A phenylalanine sits in a helix of our target, with a tyrosine and a leucine close by and a scattering of lysines and arginines farther along the surface. The target is a PemK/MazF family toxin from a type II toxin-antitoxin system of the Bacteroidota/Chlorobiota group, possibly just one domain of it.

Here is the target: MVKRGEIYYDLRYEYPTLGNVDDKLIIILNKIYLPTQDIIAVPVATAKTSRKYNHGCNQRVGIFYLEANKDFFTNNTCVQLFVLNSGKTITEEKFQEKLNSKTMISKGILKSETIIKLVKCITDLKDDIPEFLHPFLF

And here is the minibinder we started from: MRRYRRRLRELIRDLGLRSVVDAAVEPAGPGGIRVIITLKPGFKDSDEDDLTLAIEVFASYVARMRRQ

Predicted starting complex, target first:
Amino acid sequence: MVKRGEIYYDLRYEYPTLGNVDDKLIIILNKIYLPTQDIIAVPVATAKTSRKYNHGCNQRVGIFYLEANKDFFTNNTCVQLFVLNSGKTITEEKFQEKLNSKTMISKGILKSETIIKLVKCITDLKDDIPEFLHPFLF
Amino acid sequence: MRRYRRRLRELIRDLGLRSVVDAAVEPAGPGGIRVIITLKPGFKDSDEDDLTLAIEVFASYVARMRRQ
Repeated sequence: MVKRGEIYYDLRYEYPTLGNVDDKLIIILNKIYLPTQDIIAVPVATAKTSRKYNHGCNQRVGIFYLEANKDFFTNNTCVQLFVLNSGKTITEEKFQEKLNSKTMISKGILKSETIIKLVKCITDLKDDIPEFLHPFLF
Repeated sequence: MRRYRRRLRELIRDLGLRSVVDAAVEPAGPGGIRVIITLKPGFKDSDEDDLTLAIEVFASYVARMRRQ
């Protein structure tokens, strides 16, 4: 059973618009897990040293920034919330297929205080997120 | 197209995408857009991540604008 803030390693993560495929850590965002519902997740990437982000919510670019060692991640990390704008989800069937084939691996969960701030950031981005996702996120 | 070009240039600046020299947005048929990104000489594999990020963020913006 998945929970909001759980972290998975997806060996074949596919970006929604360009279809780029890469191995990515993803964060589960569903408010409540229901087995008949699609999974809403966003990828993370190590922040490049040439970029400056505010710790936490960077609303203009749709990124939630985590400083190294403040939570699960040992590197400065960008949670790519802008992916939510596409409305793309992972079907429960596809998610289970990836778990069974070990192309998706459970890694951990964010701290409660981080999840609270992350949800606040997603709420601040609500107008950018397709309405059909709102019941599952808010 | 001015709104799209302005937003793309803002994203390049805000994301600190130093590998991008210029960016343009043009119409591409009915309802289509073309994005042209000019990269600095000596573009490297690490710079590809910058390009990917810029394109993904911009595409998300376009998707949002088209829902309105």

Every structure and outcome here was computed rather than measured, with each effect judged by comparing predicted interfaces. Substitutions were always made in the binder, on the best design so far, which I will call the parent.

The first candidate carried E56H, V57A and S60I, all in the second helix. The starting design had no reliable placement, so the old residues had no contacts to speak of. Following these substitutions, the binder was predicted to bind more strongly, and this became the parent. His56 lay against the target's Tyr15, Leu18 and Asn20, Ala57 against its Phe82, and Ile60 among its Pro16, Phe82, Val83, Asn85 and Ser86. Trading a charge and a hydroxyl for a ring and a branched hydrocarbon probably suited this largely nonpolar patch.

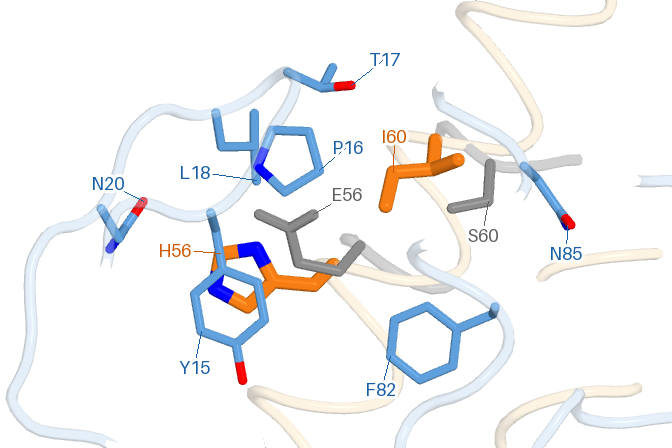
E56H and S60I near the target's Tyr15, Leu18 and Phe82, with old side chains gray, new ones orange and target residues blue. Here and below, any dashes link polar atoms that lie close in one sampled model; a bond that most other predictions lack is treated as absent in the text.

Next came L11A, D14K, D49S and D50S. In the first helix, Leu11 had touched the target's Val61, and Asp14 had paired with its Arg60. In the second, Asp49 and Asp50 had formed salt bridges to the target's Lys48 and Arg51. From what the model said, the set likely diminished binding greatly. No dependable pose remained, perhaps because so much negative charge was withdrawn from a positive surface at once.

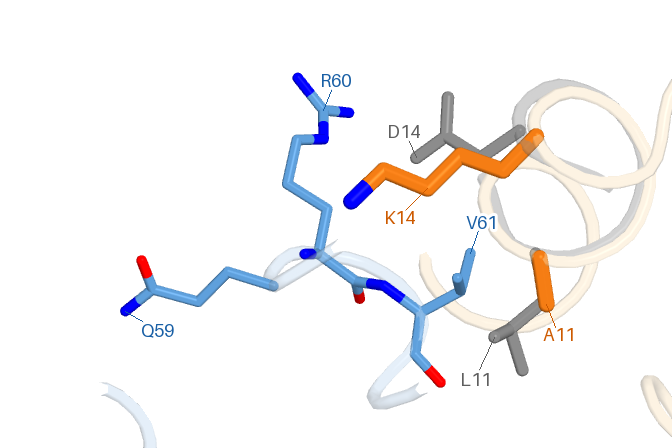
D14K and L11A laid onto the parent's pose, beside the target's Arg60 and Val61.

The third change was S46D, H56Q and R64A, where the old side chains had met the target's Lys48, its Tyr15 patch and its Asp128, respectively. The predicted hold was neither tighter nor looser, so the parent stayed. Asp46 reached the target's Lys48 and Thr49, Gln56 rested on its Tyr15 and Phe82, and Ala64 grazed its Asn85. Glutamine, neutral and close to histidine in size, may have covered enough of the same patch.

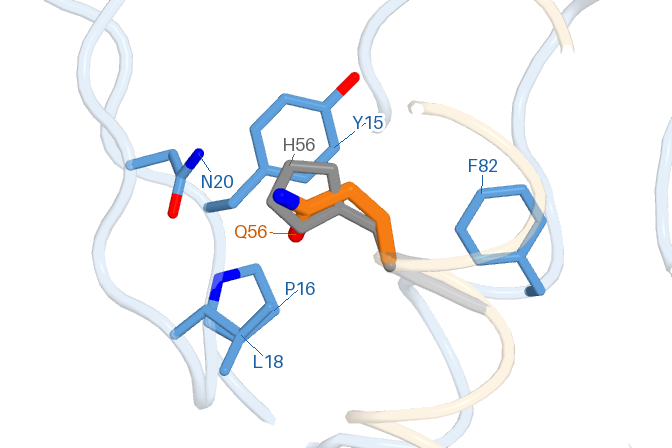
H56Q among the target's Tyr15, Leu18, Asn20 and Phe82.

We then had L15F with S46D. Leu15, in the first helix, had rested on the target's Tyr53 and Val61, and Ser46 on its Lys48. With this pair, the binder was expected to bind much more strongly, and both were carried forward. Phe15 met the target's Val61 and Ile63, while Asp46 only brushed its Lys48 and Thr49. The binder's Asp47 gained a salt bridge to the target's Lys52, though the binder's Arg7 lost a backbone hydrogen bond and its Leu11 and Asp14 left the target's Val61. I suspect the larger ring filled the hydrophobic patch better, but it was never tested alone.

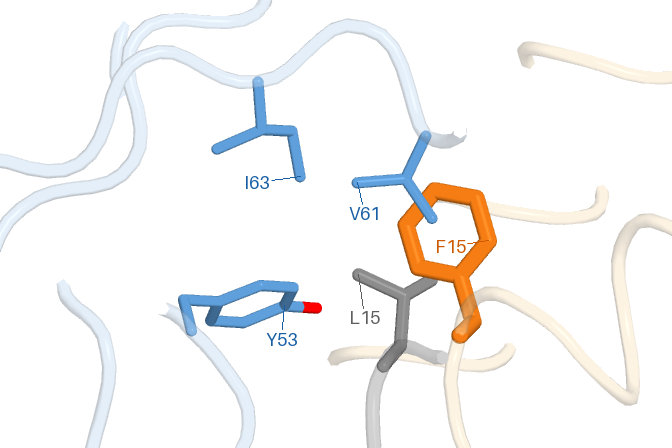
L15F beside the target's Tyr53, Val61 and Ile63.

The fifth candidate combined D46S, D50W, L53W and H56F. Asp46 had made only light contact, but Asp50 had bonded to the target's Lys52 and Tyr53, Leu53 had leaned on its Gln80 and Phe82, and His56 had covered its Tyr15 patch. The model suggested far weaker binding and could not place the binder with confidence. Two tryptophans may have been too much bulk for this face of the helix.

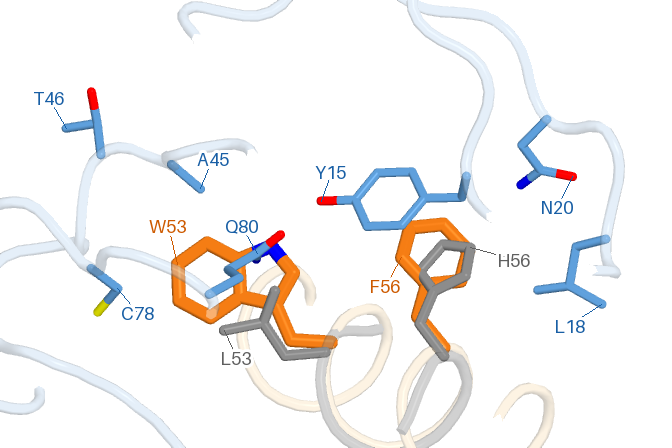
L53W and H56F near the target's Tyr15, Leu18, Cys78 and Gln80.

Then came D46H, A57W, A59N and I60M. Asp46 had sat at the edge, Ala57 against the target's Phe82, Ala59 against its Thr17 and Leu18, and Ile60 between its Pro16 and Val83. The effect on the computed hold was a much looser one, with no trustworthy pose. Where an alanine already touches the target there is probably little spare room, and both alanines had grown.

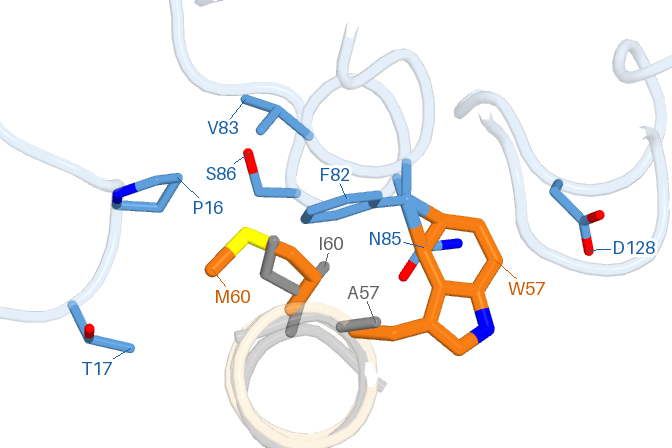
I60M and A57W near the target's Pro16, Phe82, Val83 and Asn85.

The seventh candidate made D47S, A57L and A63L. Asp47 had paired with the target's Lys52, Ala57 had met its Phe82, and Ala63 had skimmed its Thr17. After these substitutions, predicted binding was far weaker, and the pose became uncertain. Crowding at position 57 would fit again, although the missing acid or the leucine at 63 could also have mattered.

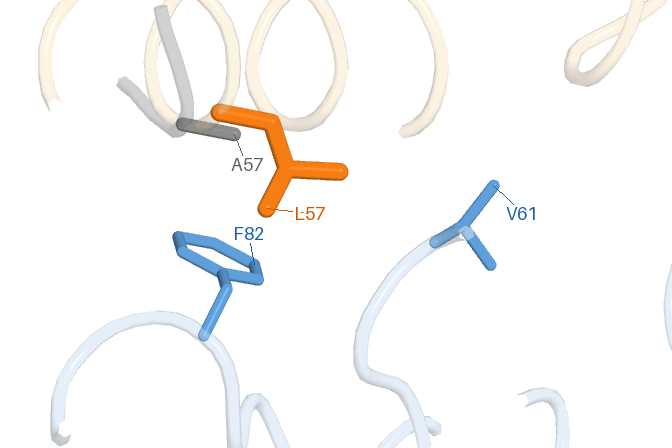
A57L with the target's Val61 and Phe82.

Next were D14Q, F15L, R18S and H56E. Asp14 had touched the target's Arg60, Phe15 its Val61 and Ile63, and His56 its Tyr15, Leu18, Asn20 and Phe82. Arg18, in a loop, had no steady partner. By the model's account, binding likely fell sharply, and no reliable placement emerged. Two earlier substitutions had been undone, and a charged glutamate may be costly to bury against aromatic rings.

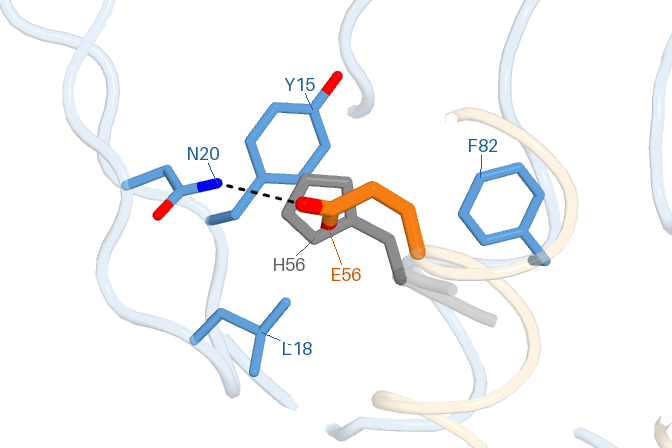
H56E facing the target's Tyr15, Leu18, Asn20 and Phe82.

The ninth change was E10R, D14G, G32R and A54L. Of the old residues, only Asp14 had held a steady contact, with the target's Arg60. The predicted hold was tighter, and this became the parent. Arg10 and Gly14 just brushed that arginine, Gly14 also grazed the target's Val61, and Arg32 and Leu54 found no lasting partner. These contacts do not explain the gain.

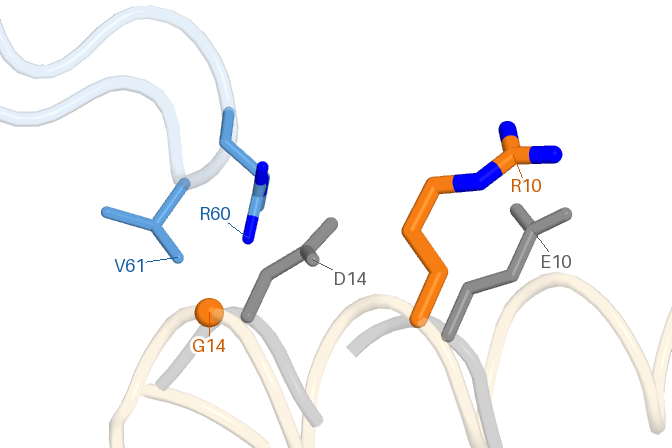
D14G and E10R beside the target's Arg60 and Val61.

We then had D46S, L53V and H56A. Asp46 had lain on the target's Lys48, Leu53 on its Gln80 and Phe82, and His56 across its Tyr15 patch. Following this set, the binder was predicted to bind far more weakly. Ser46 still touched the target's Lys48, but Val53 kept only its Phe82 and Ala56 only its Tyr15. The binder's Asp50 also lost its hydrogen bond to the target's Tyr53. The shorter side chains probably left the central surface poorly covered.

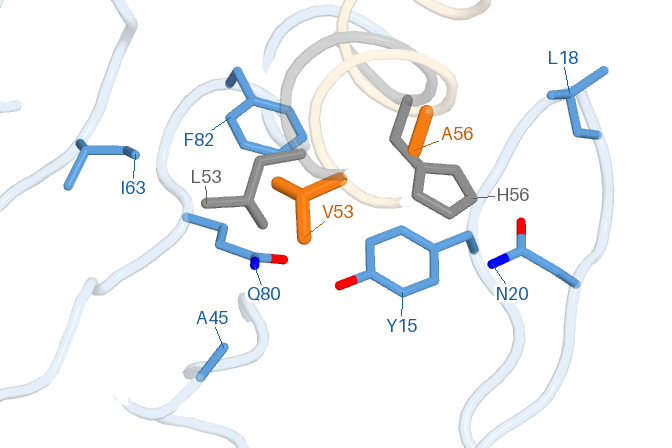
L53V and H56A near the target's Tyr15, Leu18, Gln80 and Phe82.

The eleventh candidate carried E48F, D50N and I60A. Glu48 had no steady contact, Asp50 had bonded to the target's Lys52 and Tyr53, and Ile60 had nestled by its Phe82 and Val83. The model indicated that binding likely dropped a long way. Phe48 found no partner, Asn50 kept the hydrogen bond without the salt bridge, and Ala60 hardly reached its neighbors. The binder gained contacts with the target's Thr17, Ser86 and Asp128 but lost others with its Lys48 and Phe82. A methyl group probably could not fill the isoleucine's space.

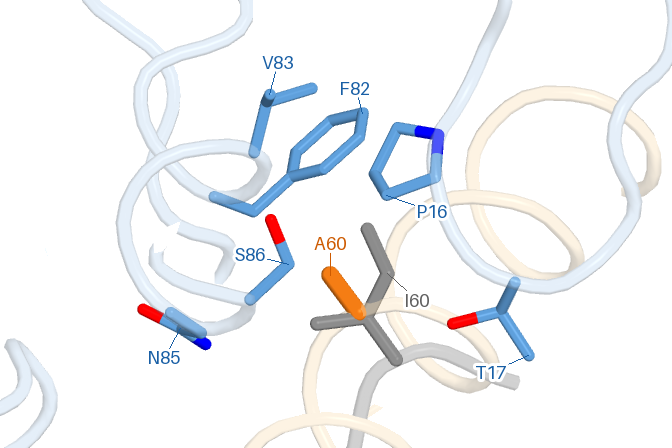
I60A amid the target's Pro16, Phe82, Val83, Asn85 and Ser86.

Then came F15Q, D46L and I60V. Phe15 had spanned the target's Tyr53, Val61 and Ile63, Asp46 had touched its Lys48, and Ile60 had kept its place by Phe82. The modelled hold was much looser, with no credible pose. A polar amide on a hydrophobic patch, a hydrocarbon beside a lysine and a shorter side chain at 60 could each have contributed.

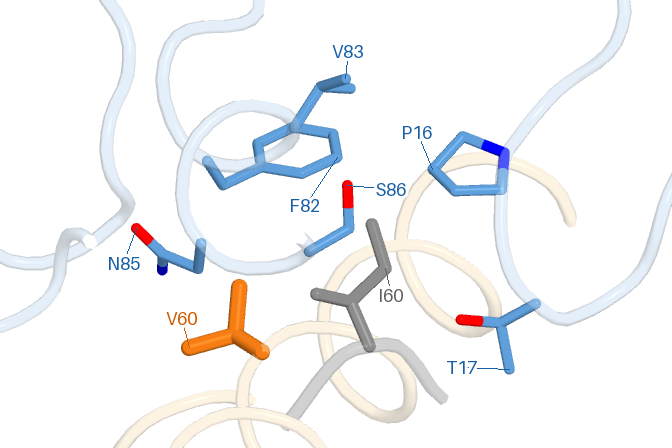
I60V laid onto the parent's pose, near the target's Pro16, Phe82 and Val83.

The thirteenth candidate made I33L, D50A and R64A. Ile33, in a strand, had no steady contact. Asp50 had bonded to the target's Lys52 and Tyr53, and Arg64 had touched its Pro130 and hydrogen-bonded to its Asp128 backbone. With these substitutions, the binder was expected to bind more strongly, and all were kept. Leu33 stayed out of contact, Ala50 rested on the target's Arg51, and Ala64 grazed its Asn85. The binder's Arg7 now paired with the target's Asp128 and its Arg67 bonded to the target's Asn85 backbone, while its Leu53 left the target's Phe82. Smaller side chains may have let the binder settle differently, and the old polar bonds were apparently dispensable.

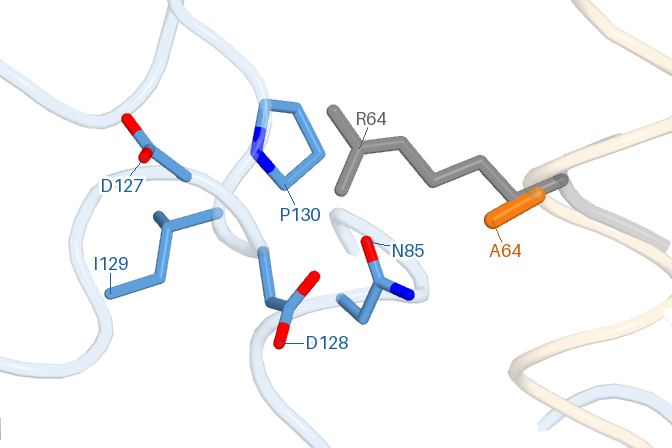
R64A near the target's Asn85, Asp128 and Pro130.

Next were V21K and L39A, at strand positions with no steady target contact. From what the model said, they likely had no real effect on binding, and the parent stayed. Neither new side chain engaged the target, which probably explains the indifference.

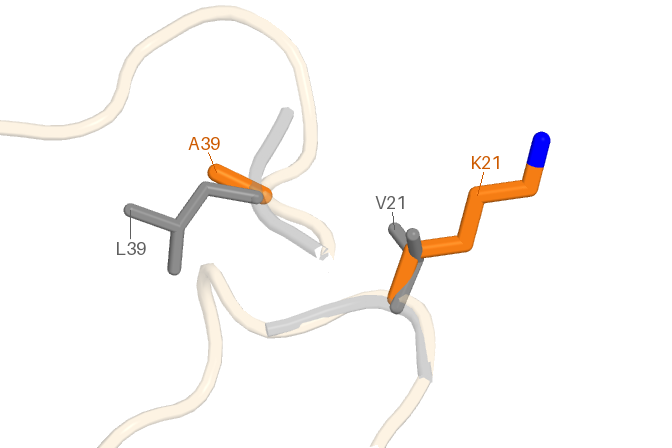
V21K and L39A, with no target residue close enough to be drawn.

The fifteenth change was R18A, V21K and Y61F. Arg18 and Val21 had no lasting partners, and Tyr61 had only skimmed the target's Asn85. The predicted hold was about the same, so these were not carried forward. Phe61 skimmed the same asparagine and the other two stayed clear, suggesting that the tyrosine's hydroxyl added little.

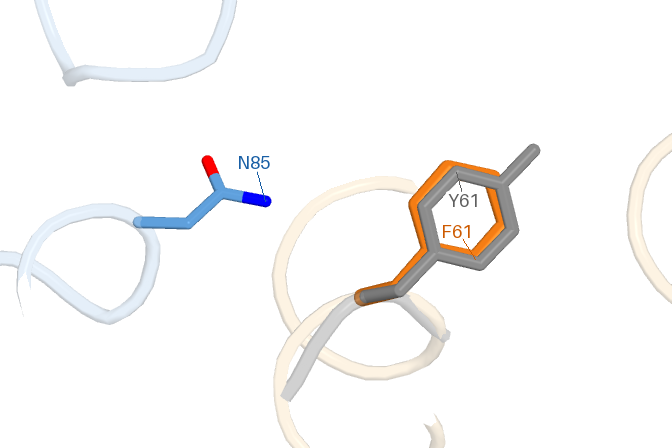
Y61F beside the target's Asn85.

We then had A57P, Y61V and A63K, all in the second helix. Ala57 had met the target's Phe82, while Tyr61 and Ala63 had brushed its Asn85 and Thr17. Following these substitutions, computed binding was far weaker, and the binder had no convincing placement. Proline cannot donate a backbone hydrogen bond, so it may have distorted the main binding helix.

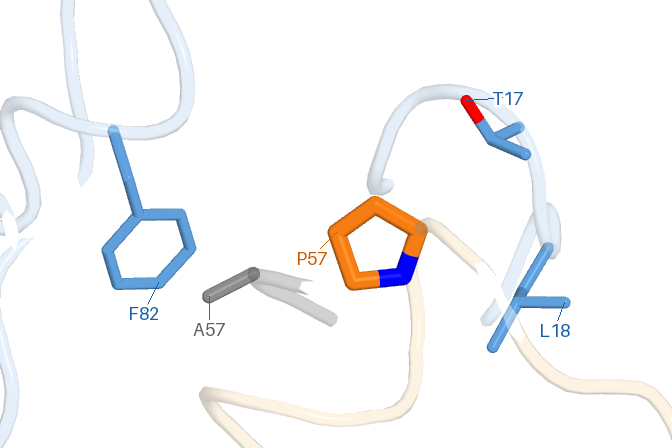
A57P laid onto the parent's pose, near the target's Thr17, Leu18 and Phe82.

The seventeenth candidate combined F15V, L17Q and D47L. Phe15 had covered the target's Tyr53, Val61 and Ile63, Leu17 had grazed its Arg51 from a loop, and Asp47 had formed a salt bridge with that arginine. The model pointed to greatly diminished binding, again without a dependable pose. Losing the ring and the charge pair together probably removed much of the support on this side.

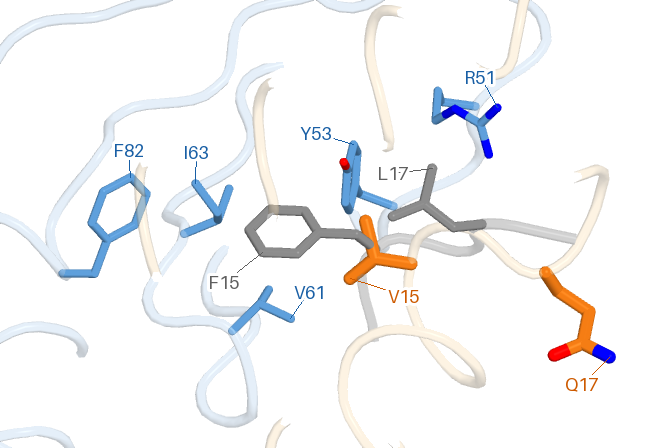
F15V and L17Q laid onto the parent's pose, near the target's Arg51, Tyr53, Val61 and Ile63.

The best design overall was the thirteenth candidate, which accumulated the substitutions of the first, fourth and ninth along with its own. It had a confident modelled interface and was predicted to bind far more strongly than the start.

Here is its sequence: MRRYRRRLRRLIRGFGLRSVVDAAVEPAGPGRLRVIITLKPGFKDDDEDALTLLIHAFAIYVAAMRRQ

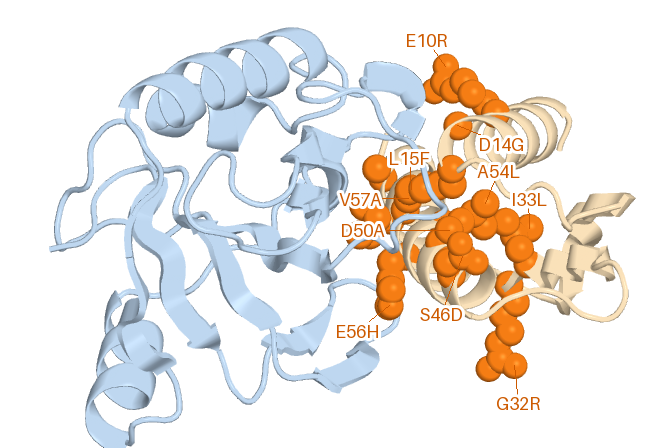
The final complex, with the target pale blue, the binder pale orange and side chains that differ from the start as orange spheres.

So what did this target want? Remembering that substitutions always came in groups, the predictions favored a closely fitted helix across its Phe82. That meant isoleucine at binder position 60, leucine at 53 against the target's Cys78 and Gln80, and small alanines at 57 and 59. Position 56 suited histidine, or perhaps glutamine, over the target's Tyr15. From the first helix, they favored phenylalanine at 15 on the target's Tyr53, Val61 and Ile63.

Around that core, the favored design paired Asp47 and Asp49 with the target's Arg51 and Lys48, and Arg7 with its Asp128, while Asp46 hydrogen-bonded to its Ser50. Positions 14, 50 and 64 could be small. The predictions argued against shrinking 15, 53, 56 or 60, putting bulk or proline at 57, placing an acid at 56, and stripping away the acids that face the target's lysines and arginines.